User: What is the target, and where is its site?

Expert: It is an NTF2 domain-containing protein from rosids. The site spans helices bearing hydrophobic side chains, neighbouring strands and loops, and the N-terminal stretch.

User: The target sequence is: MAASIPEAPIPPPDVVGNAFVHQYYLILHQSPELVHRFYQDDSKLGRPEEGGIMSTTTTMHAINEKILSLGYGEFRAEITTVDSQESYDGGVLVLVTGYLTGNDNVRQKFTQSFFLAPQDKGYFVLNDVFRYVDDAKLQNGNLMLSIVLKVQPLLTRVRDG

The starting 83-residue minibinder is: EEELSSEEAEERLLRAMRRYREDGDAEELKAALRAVRGREFESEYAARELFEFAREGKSDDPELIELLNEVSLDAFRRFIRRR

Backbone model:
Amino acid sequence: MAASIPEAPIPPPDVVGNAFVHQYYLILHQSPELVHRFYQDDSKLGRPEEGGIMSTTTTMHAINEKILSLGYGEFRAEITTVDSQESYDGGVLVLVTGYLTGNDNVRQKFTQSFFLAPQDKGYFVLNDVFRYVDDAKLQNGNLMLSIVLKVQPLLTRVRDG
Amino acid sequence: EEELSSEEAEERLLRAMRRYREDGDAEELKAALRAVRGREFESEYAARELFEFAREGKSDDPELIELLNEVSLDAFRRFIRRR
Repeated sequence: MAASIPEAPIPPPDVVGNAFVHQYYLILHQSPELVHRFYQDDSKLGRPEEGGIMSTTTTMHAINEKILSLGYGEFRAEITTVDSQESYDGGVLVLVTGYLTGNDNVRQKFTQSFFLAPQDKGYFVLNDVFRYVDDAKLQNGNLMLSIVLKVQPLLTRVRDG
Repeated sequence: EEELSSEEAEERLLRAMRRYREDGDAEELKAALRAVRGREFESEYAARELFEFAREGKSDDPELIELLNEVSLDAFRRFIRRR
């Protein structure tokens, strides 16, 4: 006779965030045509355009077209940090830092924020904001004011396999 | 061929994931994933096990990769918060 399994509590924010980030970037690389299914029609997907202006795309259809146009299947993500917090109305705020590496093996540092809004028995991405991050120590041959970079101690290491 | 109930399809999936970890039987796992595809999970346990499996599994079989990605995405959207 098996004991009844009690109803499980809602997973902690860091469990949700880590699970989401792993699946999101795996699917973004392997099956980019599926990624729009993380979103809904009133979701907002923010991506930088040429010139640094943030564009915002809405509707699942337009988000799918935008994601496919950005060619993420040709990049692989190396995730450095994932931070998650419980937020408004049971949602989860997720902050990601990492690198996107293309076929030329050039690593581009990025940060991305997601708000995972609750729905039924799961979550969907309501907000998604992405930016590439410049190296503050040196830019175009000019010396800039230093910024303390304690967040990324792995900048001098290759990824561990 | 008779249509499996959702409970039967989910039990098949659980067995297929365990067997894949043991001996790499990709064909049975693909069949089990197709049986649950597009359906709502009845078992929170099965949905959570699938999600954990997809996070940890490795494969170079393109069809298995696509099926896992599709079904695990649905599990995140619909079932991860539940008891």

Expert: All structures and binding outcomes here are computed, not observed. Each variant carries swaps in the binder and is compared with the incumbent, the best design so far.

User: Could p.Glu44Val with p.Ile80Pro weaken the interaction?

Expert: Unlikely; predicted binding strengthens, and both carry forward. Val44 grazes target Pro11 as well as Ala8. Pro80 gives up contact with target Tyr123 and a backbone hydrogen bond to Lys121, but binder Phe76 reaches target Val16 and binder Phe79 reaches target Pro11. The added nonpolar contact may outweigh those losses.

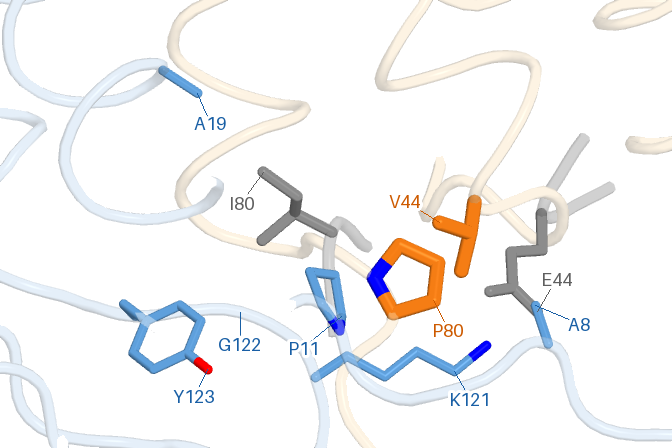
Swaps p.Glu44Val and p.Ile80Pro near target Ala8, Pro11 and Tyr123, with old side chains gray, new ones orange and target residues blue. These views use one predicted model apiece and draw its polar contacts as dashes; a bond that most other predictions lack is treated as absent in the text.

User: Rate p.Phe51Leu with p.Phe76Tyr.

Expert: Very harmful, the prediction suggests, with no reliable placement of the binder. Binder Phe51 lies against target Ala19 and Gln23, and Phe76 sits among target Val16, Phe20, Phe38 and Tyr123. Burying a hydroxyl there could be costly, though either swap may be responsible.

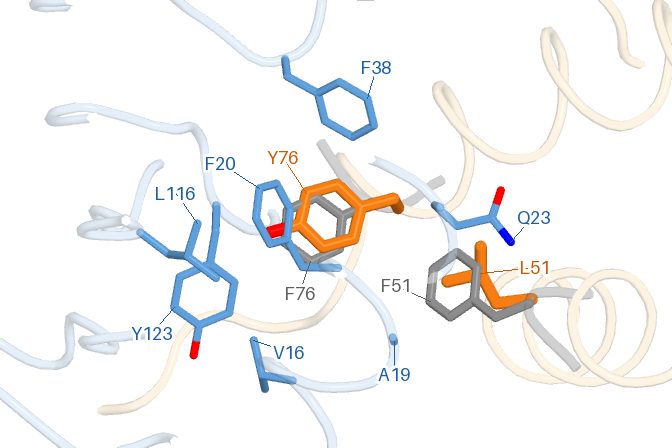
Swaps p.Phe51Leu and p.Phe76Tyr near target Ala19, Phe20 and Phe38.

User: Would p.Leu73Met bind better or worse than the incumbent?

Expert: Far worse, as modelled. Methionine keeps leucine's target neighbours, Ile27, Leu34, Arg37 and Phe38, while binder Arg77 loses its hydrogen bond to target Tyr39's backbone. That hardly explains the drop; a flexible, unbranched chain may fit less snugly.

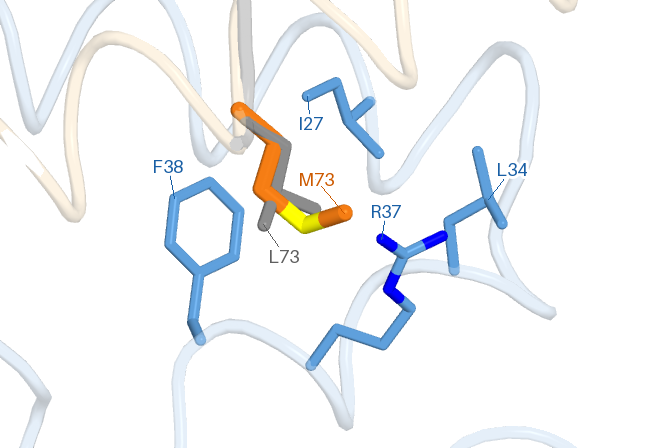
Swap p.Leu73Met amid target Ile27, Leu34, Arg37 and Phe38.

User: Does p.Phe76Lys undermine what the incumbent does well?

Expert: Yes, severely in the prediction, which yields no trustworthy arrangement. Lysine would bring a charge where the ring meets target Val16, Phe20 and Phe38, a patch that probably needs a nonpolar partner.

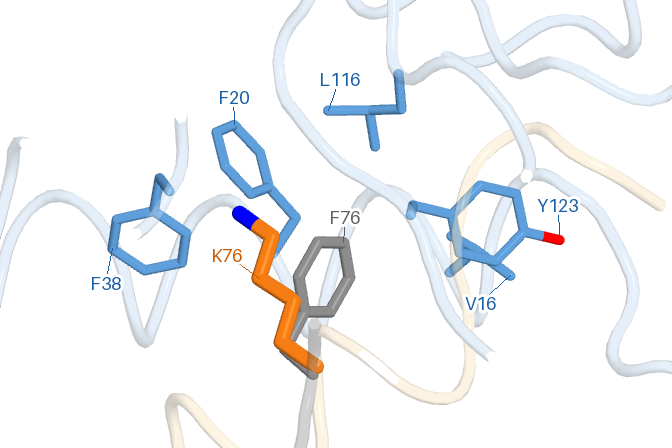
Swap p.Phe76Lys laid onto the earlier pose, near target Val16, Phe20 and Phe38.

User: If the binder carried p.Arg78Leu, would binding get stronger?

Expert: No, it is expected to weaken. Leucine rests against target Lys121, which arginine only skims. However, binder Glu42 loses its salt bridge to that lysine, and binder Arg77 lets go of target Phe38 and Tyr39, so the cost may be indirect.

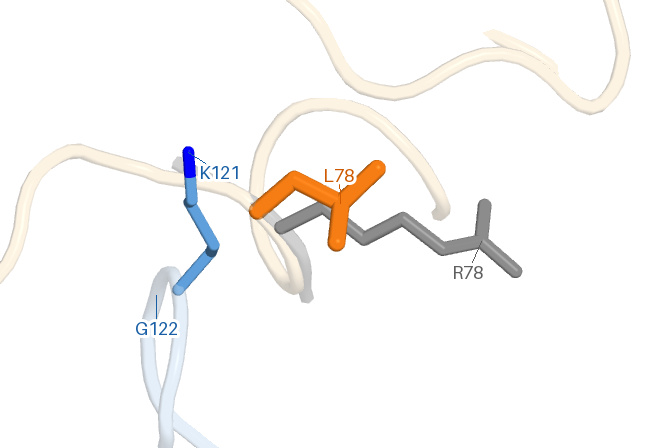
Swap p.Arg78Leu beside target Lys121 and Gly122.

User: Could p.Asn69Ile with p.Arg83Lys weaken the interaction?

Expert: Yes, predicted binding falls sharply. Isoleucine keeps contact with target Ile27 but cannot make asparagine's hydrogen bonds to Gln30 and Ser31, and binder Glu70's salt bridge to target Arg37 disappears. Lys83, like the arginine, is marginal beside target Lys121, making position 69 the likelier cause.

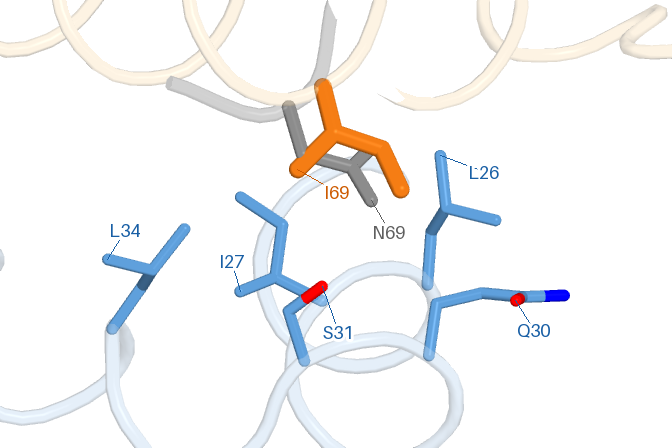
Swap p.Asn69Ile near target Ile27, Gln30 and Ser31.

User: Rate p.Leu73Ser with p.Phe76Ile.

Expert: Most likely very harmful, and the modelled binder shifts. Ser73 retains only target Ile27, while Ile76 loses target Val16. Shrinking both side chains probably leaves the hydrophobic centre underfilled.

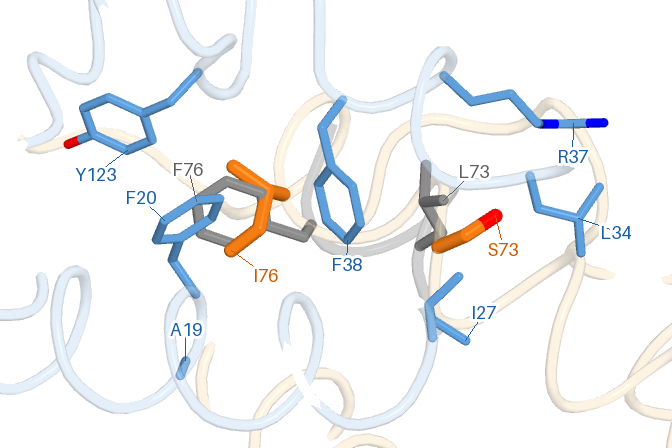
Swaps p.Leu73Ser and p.Phe76Ile near target Phe20, Ile27 and Phe38.

User: Would p.Arg77His with p.Phe79Met bind better or worse?

Expert: Much worse, by prediction. His77 keeps most of arginine's partners but misses target Tyr39's backbone, perhaps for lack of reach. Met79 loses target Pro11, and binder Phe76 loses target Val16. Neither swap's share is clear.

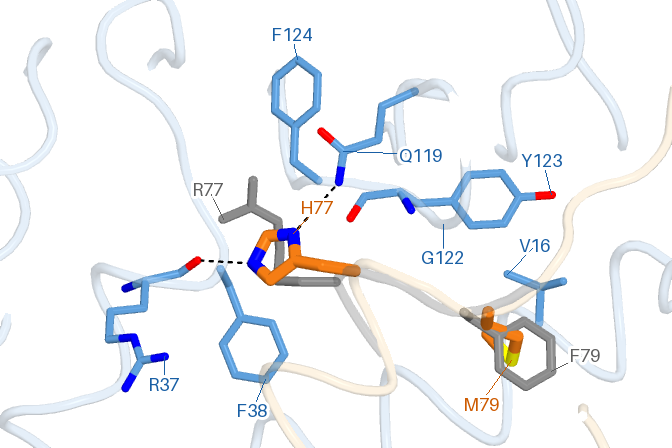
Swaps p.Arg77His and p.Phe79Met near target Arg37, Phe38 and Gly122.

User: Does p.Ile65Asn with p.Arg77Gln undermine the incumbent's interface?

Expert: Yes, the computed loss is large. Asn65 drops isoleucine's contact with target Gln30. Gln77 keeps only a hydrogen bond to target Arg37's backbone, abandoning Phe38, Tyr39, Gln119, Tyr123 and Phe124. Both ends of this binder helix seem to loosen.

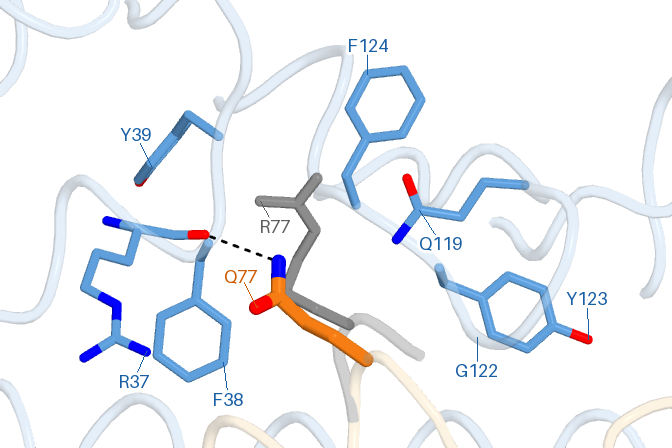
Swap p.Arg77Gln near target Arg37, Phe38 and Gln119.

User: With p.Pro80Glu and p.Arg81Gly, would binding get stronger?

Expert: No, it should weaken, as modelled. Glu80 loses proline's light touch on target Pro11. Glycine cannot replace arginine's contacts with target Pro118, Gln119 and Tyr123, and may leave the binder's tail floppier.

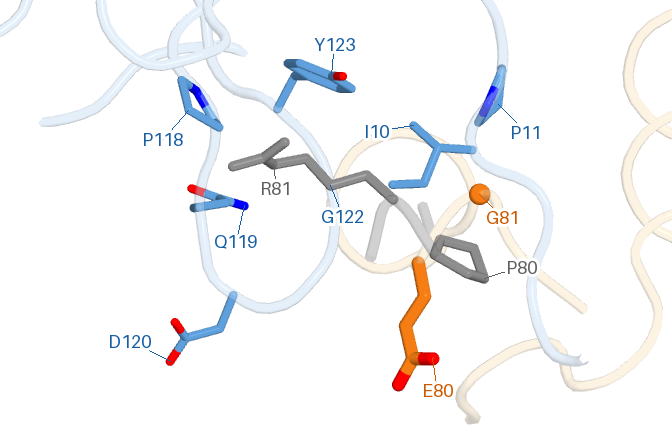
Swaps p.Pro80Glu and p.Arg81Gly near target Pro11, Pro118 and Tyr123.

User: Could p.Arg55Tyr with p.Leu73Met weaken the interaction?

Expert: Yes, weakening is predicted. Tyr55 still meets target His22 and Met73 keeps its neighbours, but binder Arg77 loses hydrogen bonds to target Tyr39 and Gln119. The drop is milder than with methionine alone, so tyrosine may compensate, though the contacts don't show how.

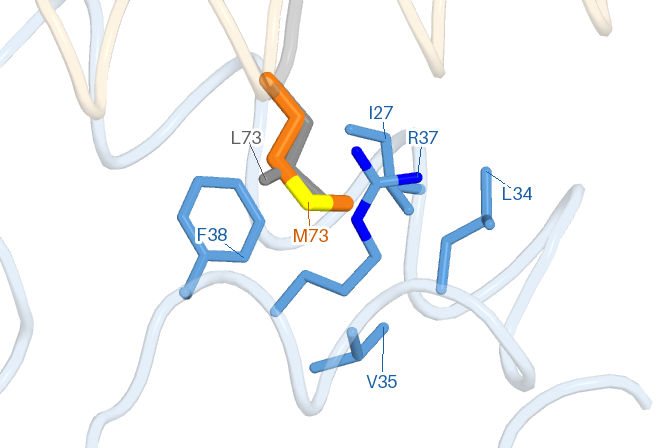
Swap p.Leu73Met near target Ile27, Leu34 and Phe38.

User: Rate p.Arg77Leu with p.Arg81Tyr.

Expert: Most likely neutral for predicted binding, so the incumbent stays. Leu77 forfeits arginine's side-chain hydrogen bonds but nestles against target Arg37 and Phe38. Tyr81 trades target Pro118 and Gln119 for Pro11 and Gly122, keeping Tyr123. Nonpolar contact may offset the lost bonds.

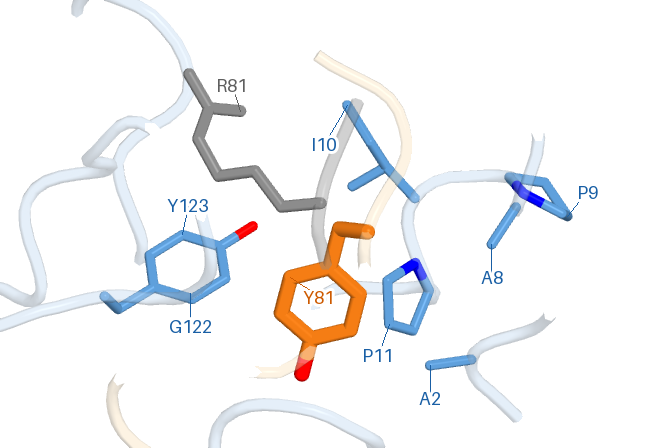
Swap p.Arg81Tyr near target Pro11, Gly122 and Tyr123.

User: Would p.Val44Leu with p.Arg82Leu bind better or worse?

Expert: Worse, the prediction says. Leu44 presses on target Pro11, and Leu82 covers Ala8 through Pro11, where arginine just brushes Ile10. Yet binder Glu42, Phe76 and Arg81 lose links to target Lys121, Val16 and Gln119, respectively. Extra bulk here may disturb the fit elsewhere.

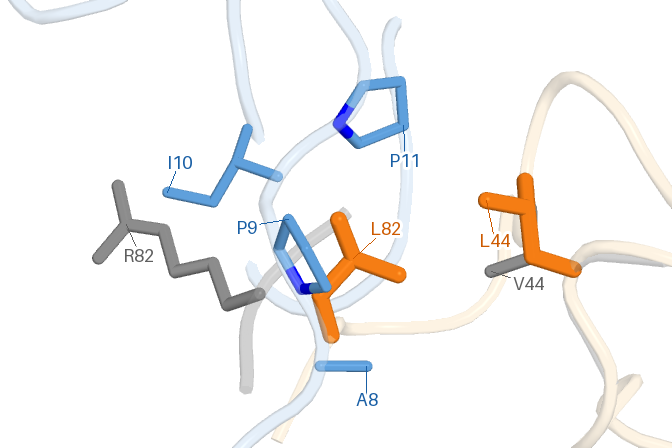
Swaps p.Val44Leu and p.Arg82Leu by target Ala8 through Pro11, with the old binder laid onto the new pose.

User: Does p.Arg55Glu with p.Phe79Met undermine the incumbent's interface?

Expert: No, it is predicted to build on it, and both carry forward. Glu55 adds a hydrogen bond to target His22, which arginine only leans against. Met79 loses phenylalanine's contacts with target Pro11 and Gly122, and binder Ser72 stops bonding to target Gln23. Glutamate may suit histidine better, but its effect is not isolated.

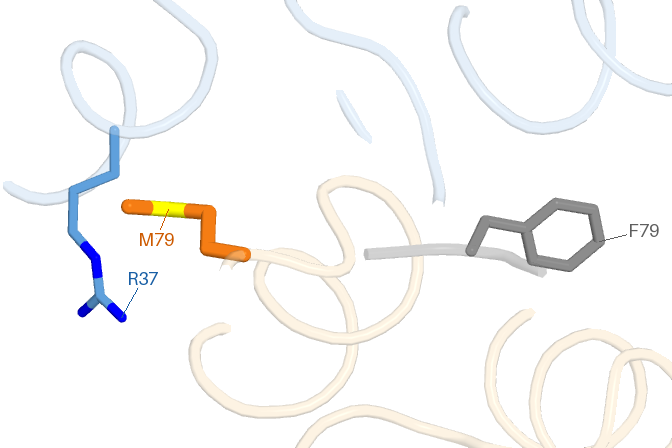
Swap p.Phe79Met with target Arg37, the old binder laid onto the new pose.

User: If the binder carried p.Leu73Ile, would binding get stronger?

Expert: Yes, predicted binding is far stronger, and the swap is kept. Isoleucine touches the same target residues as leucine. Binder Glu55 loses its hydrogen bond to target His22, but binder Ser43, Val44 and Tyr45 settle against target Ile5, Ala8 and Pro6, respectively. Branching nearer the backbone may seat the helix better, helping those distant contacts form.

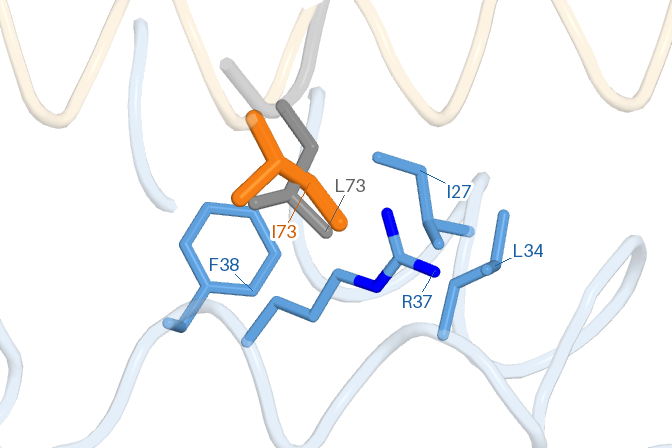
Swap p.Leu73Ile amid target Ile27, Leu34, Arg37 and Phe38.

User: Which design is best overall?

Expert: That last variant, combining p.Glu44Val, p.Arg55Glu, p.Leu73Ile, p.Phe79Met and p.Ile80Pro. It has a confidently modelled interface and far better predicted binding than the start.

Its sequence is: EEELSSEEAEERLLRAMRRYREDGDAEELKAALRAVRGREFESVYAARELFEFAEEGKSDDPELIELLNEVSIDAFRRMPRRR

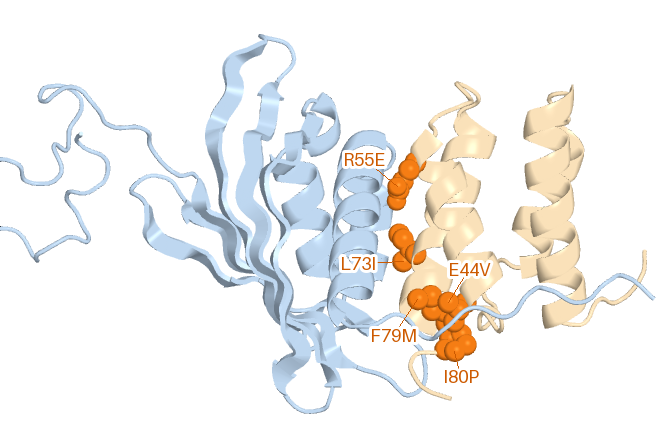
The final complex, with the target pale blue, the binder pale orange and side chains differing from the start as orange spheres.

User: What does this target want from a binder?

Expert: The predictions favor a hydrophobic centre, with binder Ile73 against target Ile27, Leu34 and Phe38, and binder Phe76 against target Val16, Phe20 and Tyr123. Around it, they favor binder Asn69 hydrogen bonding to target Gln30 and Ser31, Glu70 pairing with target Arg37, and Glu42 with target Lys121. Binder Val44 and Tyr45 supply nonpolar contact with the target's N-terminal stretch, while Phe51 and Glu55 meet target Gln23. Arginines suit binder positions 77 and 81, though leucine and tyrosine together do about as well.

The predictions disfavor methionine at binder position 73, lysine at 76 and leucine at 78. From paired swaps, they more tentatively discourage shrinking 73 and 76, removing polarity at 69, shorter polar residues at 77 and glycine at 81.